Designing a minibinder against a Rieske domain

The surface this binder covers is a patch of loops and short strands on a Rieske domain-containing protein from a Marinimicrobia bacterium. It mixes acidic side chains and an arginine with the rings of a proline, a tryptophan and a histidine. The binder is a 79-residue helical protein that faces the patch with its first two helices.

Target sequence: MTNWTKLTDCRNLPVQQGRVVVVNEKPIAVFNIDGEFTAMDNRCPHRGGSLGDGEIEGEIVTCPWHGWQFNCRTGRAVENSSITVPTFPVDVRPDGLFVRID

Starting binder: RELSRRMLRLMLKGARIAEARFRRAVANGQDVREVIEDIYDRVPAFDRISARNPVNEDLKREVRRELEEILEEVERYLR

Computed backbone of the complex, before any changes:
Amino acid sequence: MTNWTKLTDCRNLPVQQGRVVVVNEKPIAVFNIDGEFTAMDNRCPHRGGSLGDGEIEGEIVTCPWHGWQFNCRTGRAVENSSITVPTFPVDVRPDGLFVRID
Amino acid sequence: RELSRRMLRLMLKGARIAEARFRRAVANGQDVREVIEDIYDRVPAFDRISARNPVNEDLKREVRRELEEILEEVERYLR
Repeated sequence: MTNWTKLTDCRNLPVQQGRVVVVNEKPIAVFNIDGEFTAMDNRCPHRGGSLGDGEIEGEIVTCPWHGWQFNCRTGRAVENSSITVPTFPVDVRPDGLFVRID
Repeated sequence: RELSRRMLRLMLKGARIAEARFRRAVANGQDVREVIEDIYDRVPAFDRISARNPVNEDLKREVRRELEEILEEVERYLR
């Protein structure tokens, strides 16, 4: 059985913006990149900055704390690809966006 | 294109959180190494991020001044 959870307040997320949504007590960064929705762990692996609040350029988000950059689609750190943020599938449905954390 | 006022406020807010963590750790006799390293990393990060966009220069200078004041507090403690 796969468990999809509805993402509250993400339906109208504008292109090239991110948002932090709590799913089952876990903060998730959700991004709208050129009309495609992506999701990843919100915690920057460096020191815990909020990735969903970061500035986006193209498909790259910049953490507001120390400026680490991550690909919003893959979770990979731009300057060190051995560091990745976990990503999660997003399903676009007529009634909203759904994410699968597991 | 431009570094938003929102991003600048978030960078300052994060630094003030780190400053509060520093002050609490000092007051409670806890290890300060991790929070000091966090604080020291914020000025170079701010300079790199803010260099990408030449607008909002007055706000950038204000935020940088605040960061430098936080660093000076840490350095006074270390002396």

All structures and binding outcomes here are computational estimates, and none has been measured. Each step applies mutations to the baseline, meaning the best binder so far.

Step 1. Does predicted binding rise after E2R/D41N? Result: No, it falls sharply. In the starting binder, Glu2 has no steady contact, while Asp41 on helix 2 forms a salt bridge with the target's Arg47. Asparagine removes that charge, which may matter in this setting, but the variant has no reliable pose in which to check.

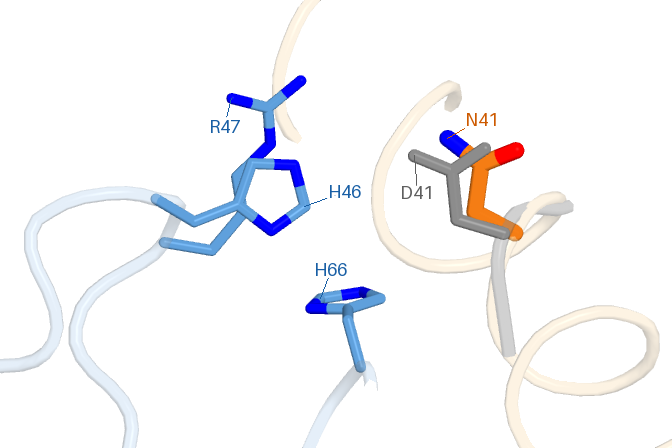
D41N near the target's His46, Arg47 and His66, with the old side chain in gray, the new one in orange and target residues in blue. Here and below, any dashes link polar atoms that lie close in one sampled model; a bond that most other predictions lack is treated as absent in the text.

Step 2. Does E2R/M7F/K13D leave the target more firmly bound in the model? Result: Yes, more firmly, and this becomes the baseline. On helix 1, Met7 rests against the target's Glu55 and Pro64. Phe7 keeps both and adds Gly54, Thr62 and Cys63, although the binder's Ile49 loses Thr62. Positions 2 and 13 have no lasting contact before or after, so the broad ring filling this patch is the likeliest, though unproven, explanation.

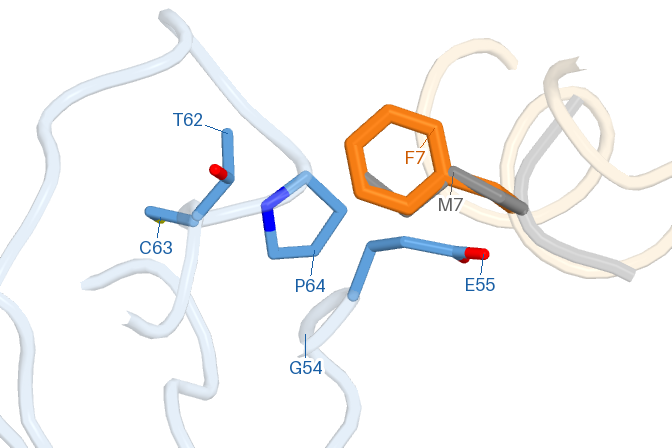
M7F with the target's Gly54, Glu55, Thr62, Cys63 and Pro64.

Step 3. Is S4N/G14D/I17V/D41N predicted to be favourable for binding? Result: No, strongly unfavourable. In the baseline, Ser4 only grazes the target's Glu55, Gly14 and Ile17 graze its Trp65, and Asp41 now just brushes its Arg47 and His66. The variant cannot be placed with confidence, and these faint contacts do not explain why.

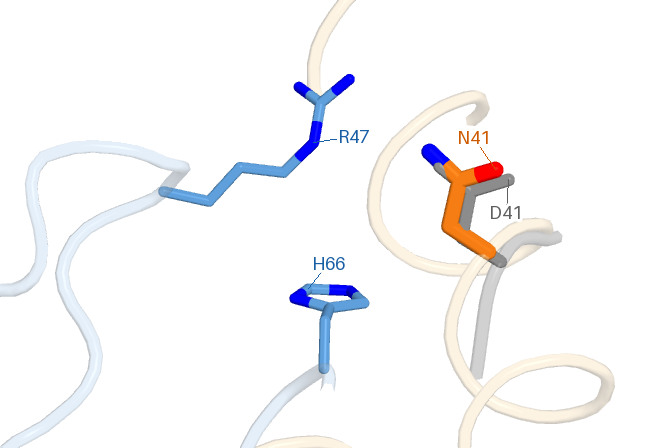
D41N, overlaid on the earlier design's pose, beside the target's Arg47 and His66.

Step 4. Would ordering R1S/R21E/P44R/E69A be expected to give a better binder? Result: Yes, a better binder, and all four mutations carry forward. At the binder's N-terminus, Arg1's salt bridge to the target's Glu57 gives way to hydrogen bonds from Ser1's side chain and backbone. Position 21 loses a light touch on the target's Trp65, while 44 and 69 stay off the interface.

Elsewhere, the binder's Ser4 gains a backbone hydrogen bond to the target's Glu55, and Asp38 gains a salt bridge to Arg47. Three hydrogen bonds from helix 2 to the target's Arg47 and His66 disappear. The new contacts may outweigh these losses, but no single mutation can take the credit.

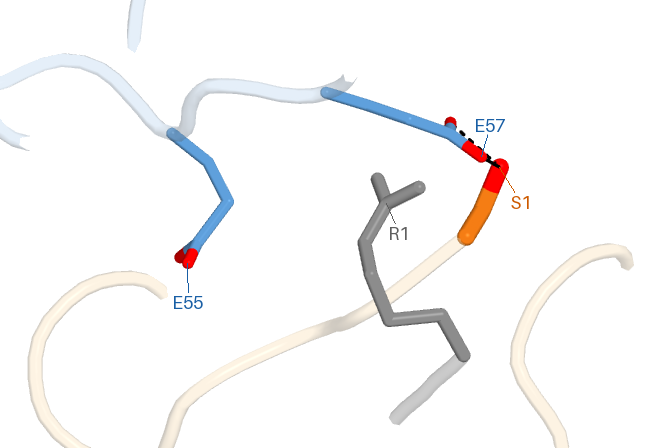
R1S beside the target's Glu55 and Glu57.

Step 5. Would F7Y/L10M/D41E/A45N strengthen the binder's modelled grip? Result: No, it weakens it greatly. Tyr7 hydrogen-bonds to the backbone of the target's Cys63 but gives up Thr62. Met10 keeps the target's Asp53 and adds Pro64 and Trp65, while Asn45 bonds to Pro64's backbone. However, the longer Glu41 loses the salt bridge to the target's Arg47, and the binder's Ser1 and Ser4 lose hydrogen bonds. The additions apparently cannot cover those losses.

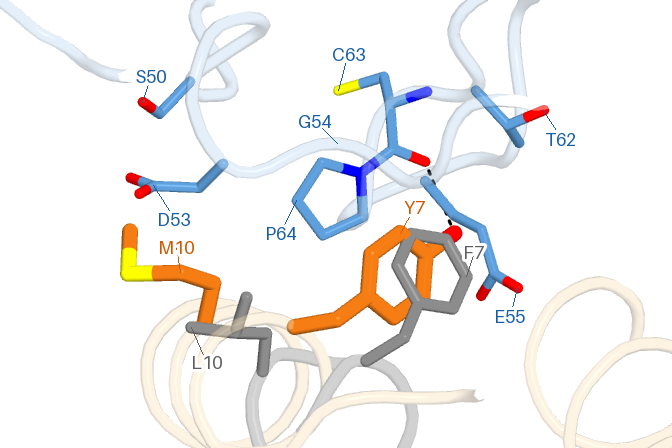
F7Y and L10M with the target's Asp53, Gly54, Glu55, Thr62, Cys63 and Pro64.

Step 6. Is R6K/D38E/R42F tolerated without loss of predicted affinity? Result: No, much of it is lost. The binder's Arg6 hydrogen-bonds to the target backbone at Asp53 and Gly54, whereas Lys6 makes a salt bridge to Asp53. Phe42 lies against the target's Trp65 and His66, as Arg42 does. Glu38 still touches the target's Arg47 and His66 but lacks Asp38's salt bridge and hydrogen bond, suggesting that side-chain length matters even when charge is conserved.

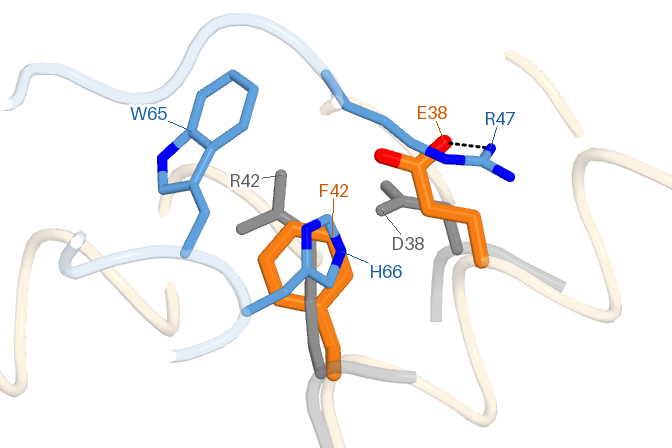
D38E and R42F with the target's Arg47, Trp65 and His66.

Step 7. Does computed binding rise after D41F/A45K? Result: No, it drops steeply. The binder's Asp41 pairs with the target's Arg47, and Ala45, one turn along helix 2, sits against the target's His66. No trustworthy pose emerges for the variant. Two much larger side chains plausibly crowd this loop.

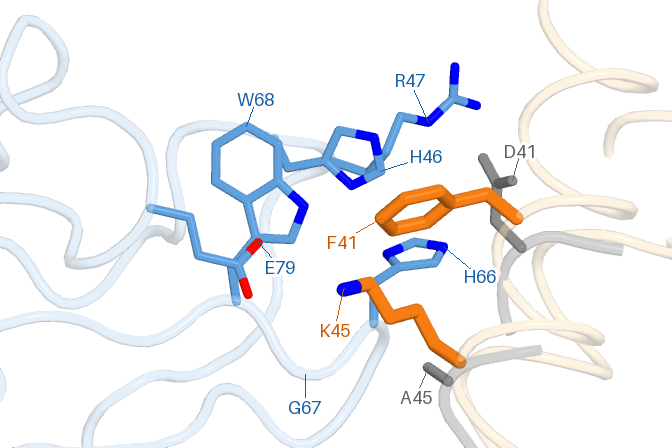
D41F and A45K near the target's His46, Arg47, His66, Gly67 and Trp68.

Step 8. Is R2Y/R6K/D38N predicted to hold the target more firmly than the baseline does? Result: No, far less firmly. The binder's Arg2 only skims the target's Glu55, but Arg6 bonds to the target backbone and Asp38 engages both Arg47 and His66. The model finds no dependable placement. As in step 6, positions 6 and 38 change together, so either could be responsible.

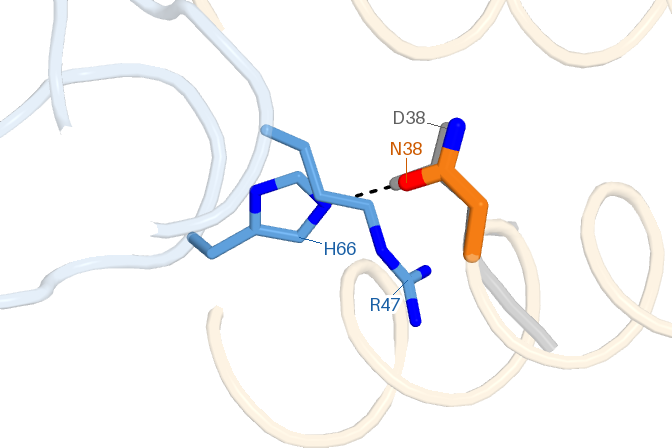
D38N beside the target's Arg47 and His66.

Step 9. Is E34R/D38S a favourable change for modelled binding? Result: No, it is very unfavourable. The binder's Glu34 has no persistent contact, while Asp38 holds the target's Arg47 and His66. The variant's pose is unresolved, but removing two negative charges and adding a positive one near a target arginine is a plausible cause.

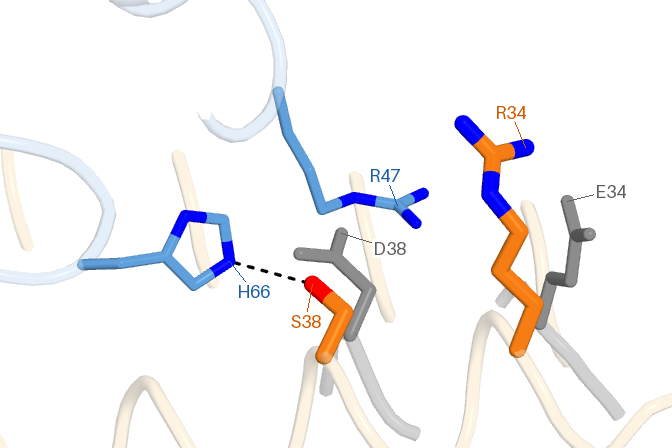
E34R and D38S near the target's Arg47 and His66.

Step 10. Would ordering D41N/R42T give a better binder, by prediction? Result: Yes, a far better one, which becomes the baseline. The pose shifts, and position 41 trades its salt bridge with the target's Arg47 for hydrogen bonds to the backbone of His66 and Gly67. Asparagine's amide can both donate and accept such bonds. Thr42 only brushes the target's Trp65 and His66, where Arg42 packs. On helix 1, Arg6 gains packing on the target's Asp53, Gly14 a backbone hydrogen bond to His66, and Ile17 contact with Trp65, while Ser1 and Ser4 lose hydrogen bonds.

D41N also appears in steps 1 and 3, both predicted to be much worse, so context seems decisive. Shortening residue 42 may let the binder settle differently, though neither mutation is tried alone.

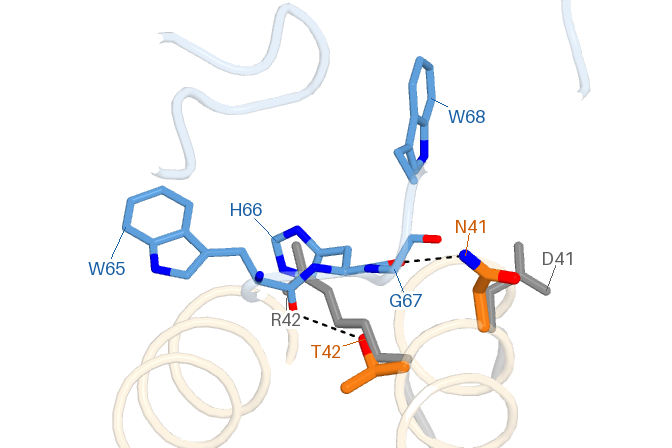
D41N and R42T, with the two binders superimposed, beside the target's Trp65, His66, Gly67 and Trp68.

Step 11. Would L3R/A18K/E21P/R48H strengthen the computed grip? Result: No, it weakens it severely. The binder's Leu3 and Ala18 make only glancing contacts. Glu21, however, now forms a salt bridge with the target's Arg47, and Arg48 forms one with Glu57 while hydrogen-bonding to Thr62. The variant has no convincing pose, perhaps because it gives up both charge pairs and puts a proline in helix 1.

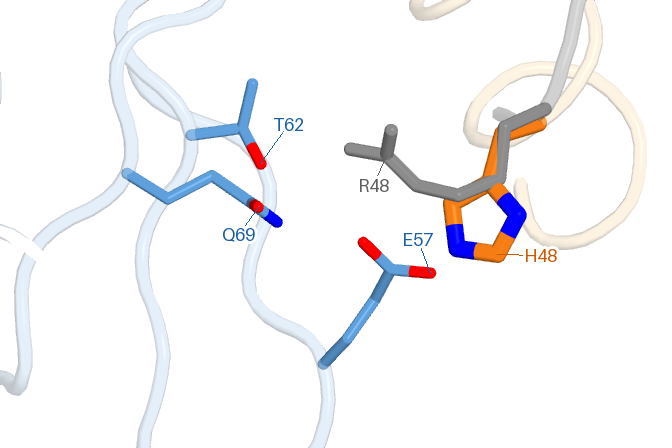
R48H, overlaid on the earlier design's pose, with the target's Glu57, Thr62 and Gln69.

Step 12. Is I17P/I49Y/R64G tolerated without loss of expected affinity? Result: No, the loss is large. Pro17 drops Ile17's contact with the target's Trp65, and Tyr49 keeps the target's Glu55 but loses Thr62. The binder's position 64, on helix 3, is off the interface. The pose moves, costing Asn41 its bonds to the target backbone and Arg48 its salt bridge. Proline and glycine both tend to destabilize helices, which may contribute.

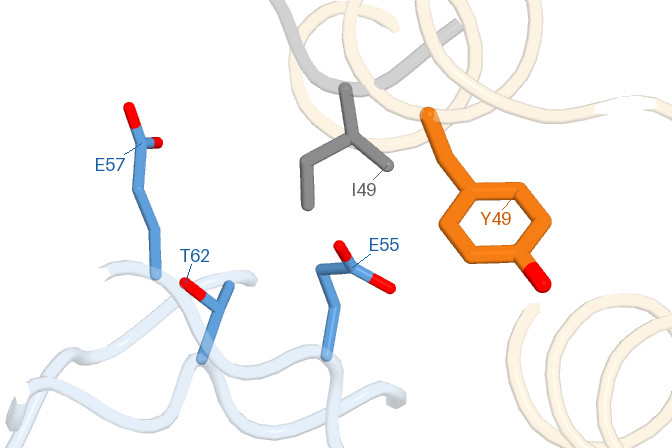
I49Y with the target's Glu55, Glu57 and Thr62.

Step 13. Does predicted binding rise after S1Q/A45V? Result: No, it falls. Ser1 has no steady contact in this baseline, and Gln1 merely grazes the target's Gln17. Val45 packs against the target's Thr62 and Gly67, which Ala45 only brushes, but the binder's Arg48 and Ile49 both lose Thr62. The branched side chain may be displacing more useful neighbours.

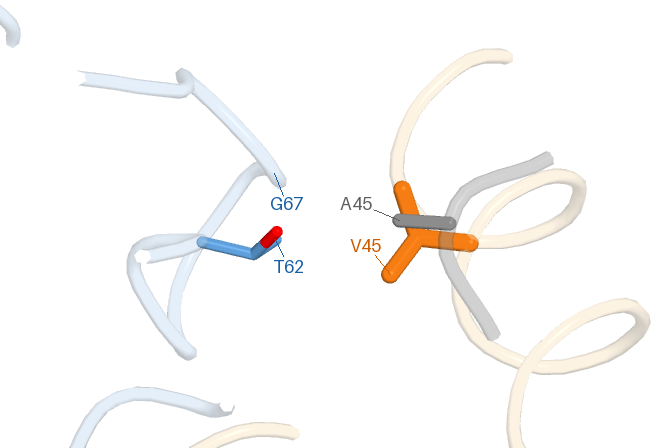
A45V beside the target's Thr62 and Gly67.

Step 14. Does M11Q/G14R leave the target more firmly bound, as modelled? Result: No, much less firmly. The binder's Met11 lightly touches the target's Pro64 and Trp65, and Gly14's backbone bonds to the target's His66. The variant cannot be positioned reliably. Glycine lets a helix approach closely, so arginine may obstruct it, as aspartate might in step 3.

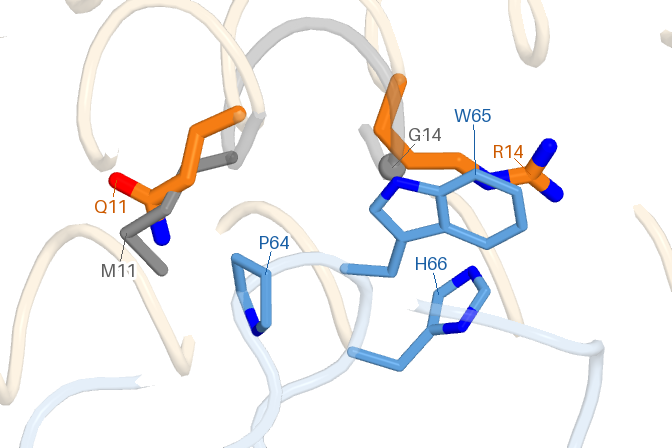
M11Q and G14R near the target's Pro64, Trp65 and His66.

Step 15. Is S1T/A45F/R48N/N53E expected to favour binding? Result: No, it is highly unfavourable. Phe45 covers the target's Thr62, Pro64 and Gly67, but the shorter Asn48 loses Arg48's links to Glu57 and Thr62. The binder's Thr1 and Glu53 make no stable contacts. Asn41 also loses its bonds to the target backbone, and Arg6 its packing on the target's Asp53. Bulk at 45 may be propping the helix away.

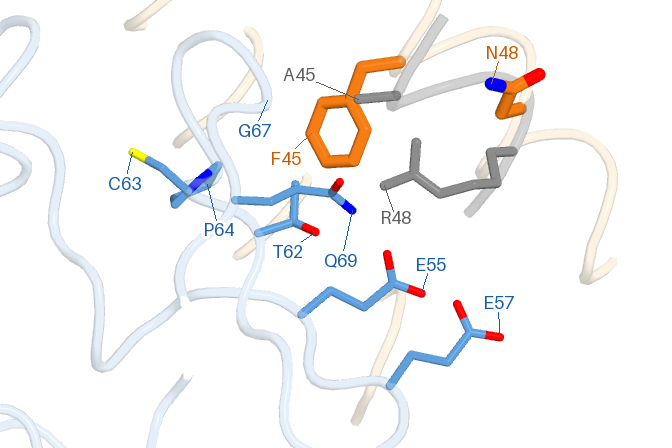
A45F and R48N with the target's Glu57, Thr62, Pro64 and Gly67.

Step 16. Would ordering M11F/D38N/R52Y give a better predicted binder? Result: No, a far worse one. Beyond Met11's light contacts, this alters Asp38, now hydrogen-bonded to the target's His46 and resting on His66, and Arg52, which pairs with the target's Glu57. The variant yields no credible pose. Neutralizing two charged contacts could account for that, as could crowding at 11.

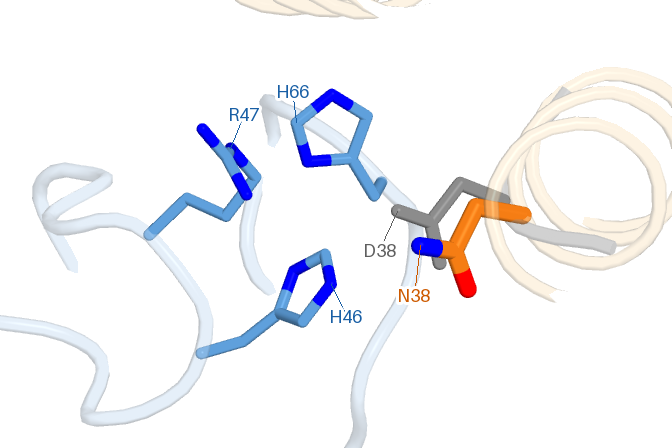
D38N, overlaid on the earlier design's pose, with the target's His46, Arg47 and His66.

Step 17. Would M11L/T42W strengthen the predicted grip? Result: No, it weakens it considerably. The binder's Met11 and Thr42 both sit lightly against the target's Pro64–His66 loop. With no secure pose to inspect, one inference is that tryptophan is too large for the close approach gained in step 10, though leucine may share the blame.

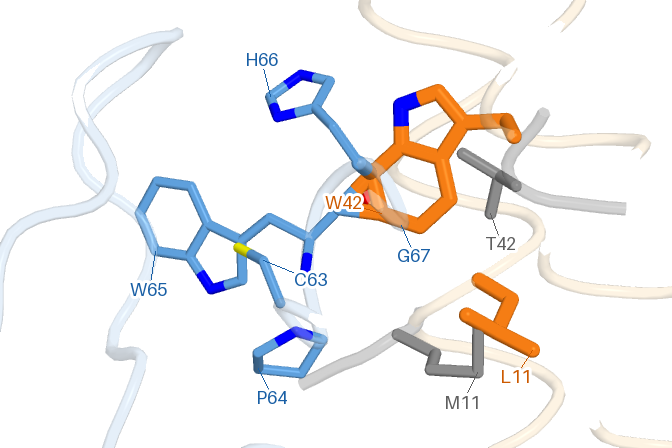
M11L and T42W near the target's Pro64, Trp65, His66 and Gly67.

The best design overall comes from step 10. It carries R1S/E2R/M7F/K13D/R21E/D41N/R42T/P44R/E69A and is predicted to bind far better than the start, with a confidently modelled interface.

Final binder: SRLSRRFLRLMLDGARIAEAEFRRAVANGQDVREVIEDIYNTVRAFDRISARNPVNEDLKREVRRELEAILEEVERYLR

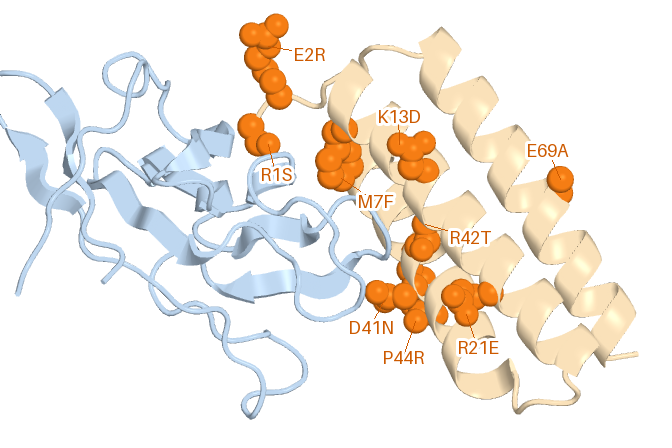
The final complex, with the target in pale blue, the binder in pale orange and side chains that differ from the start as orange spheres.

So what does this target want? On helix 1, the predictions favour nonpolar packing: Phe7 on the target's Gly54, Glu55 and Pro64, Leu10 on Asp53 and Pro64, and Ile17 on Trp65. On helix 2, they favour Ile49 against the target's Glu55 and Thr62. Around this packing they favour complementary charges, with the binder's Arg6 meeting Asp53, Glu21 meeting Arg47, and Arg48 and Arg52 meeting Glu57.

Near the target's histidines, the predictions favour short side chains on the binder: Gly14, Ala45, Asp38 bonding to His46, and Asn41 bonding to the backbone of His66 and Gly67, with Thr42 alongside. They argue against added bulk at 11, 14, 42 and 45, prolines in helix 1, and replacing Asp38 or the contacting arginines. Since every step changes several residues, these preferences are inferences from combinations.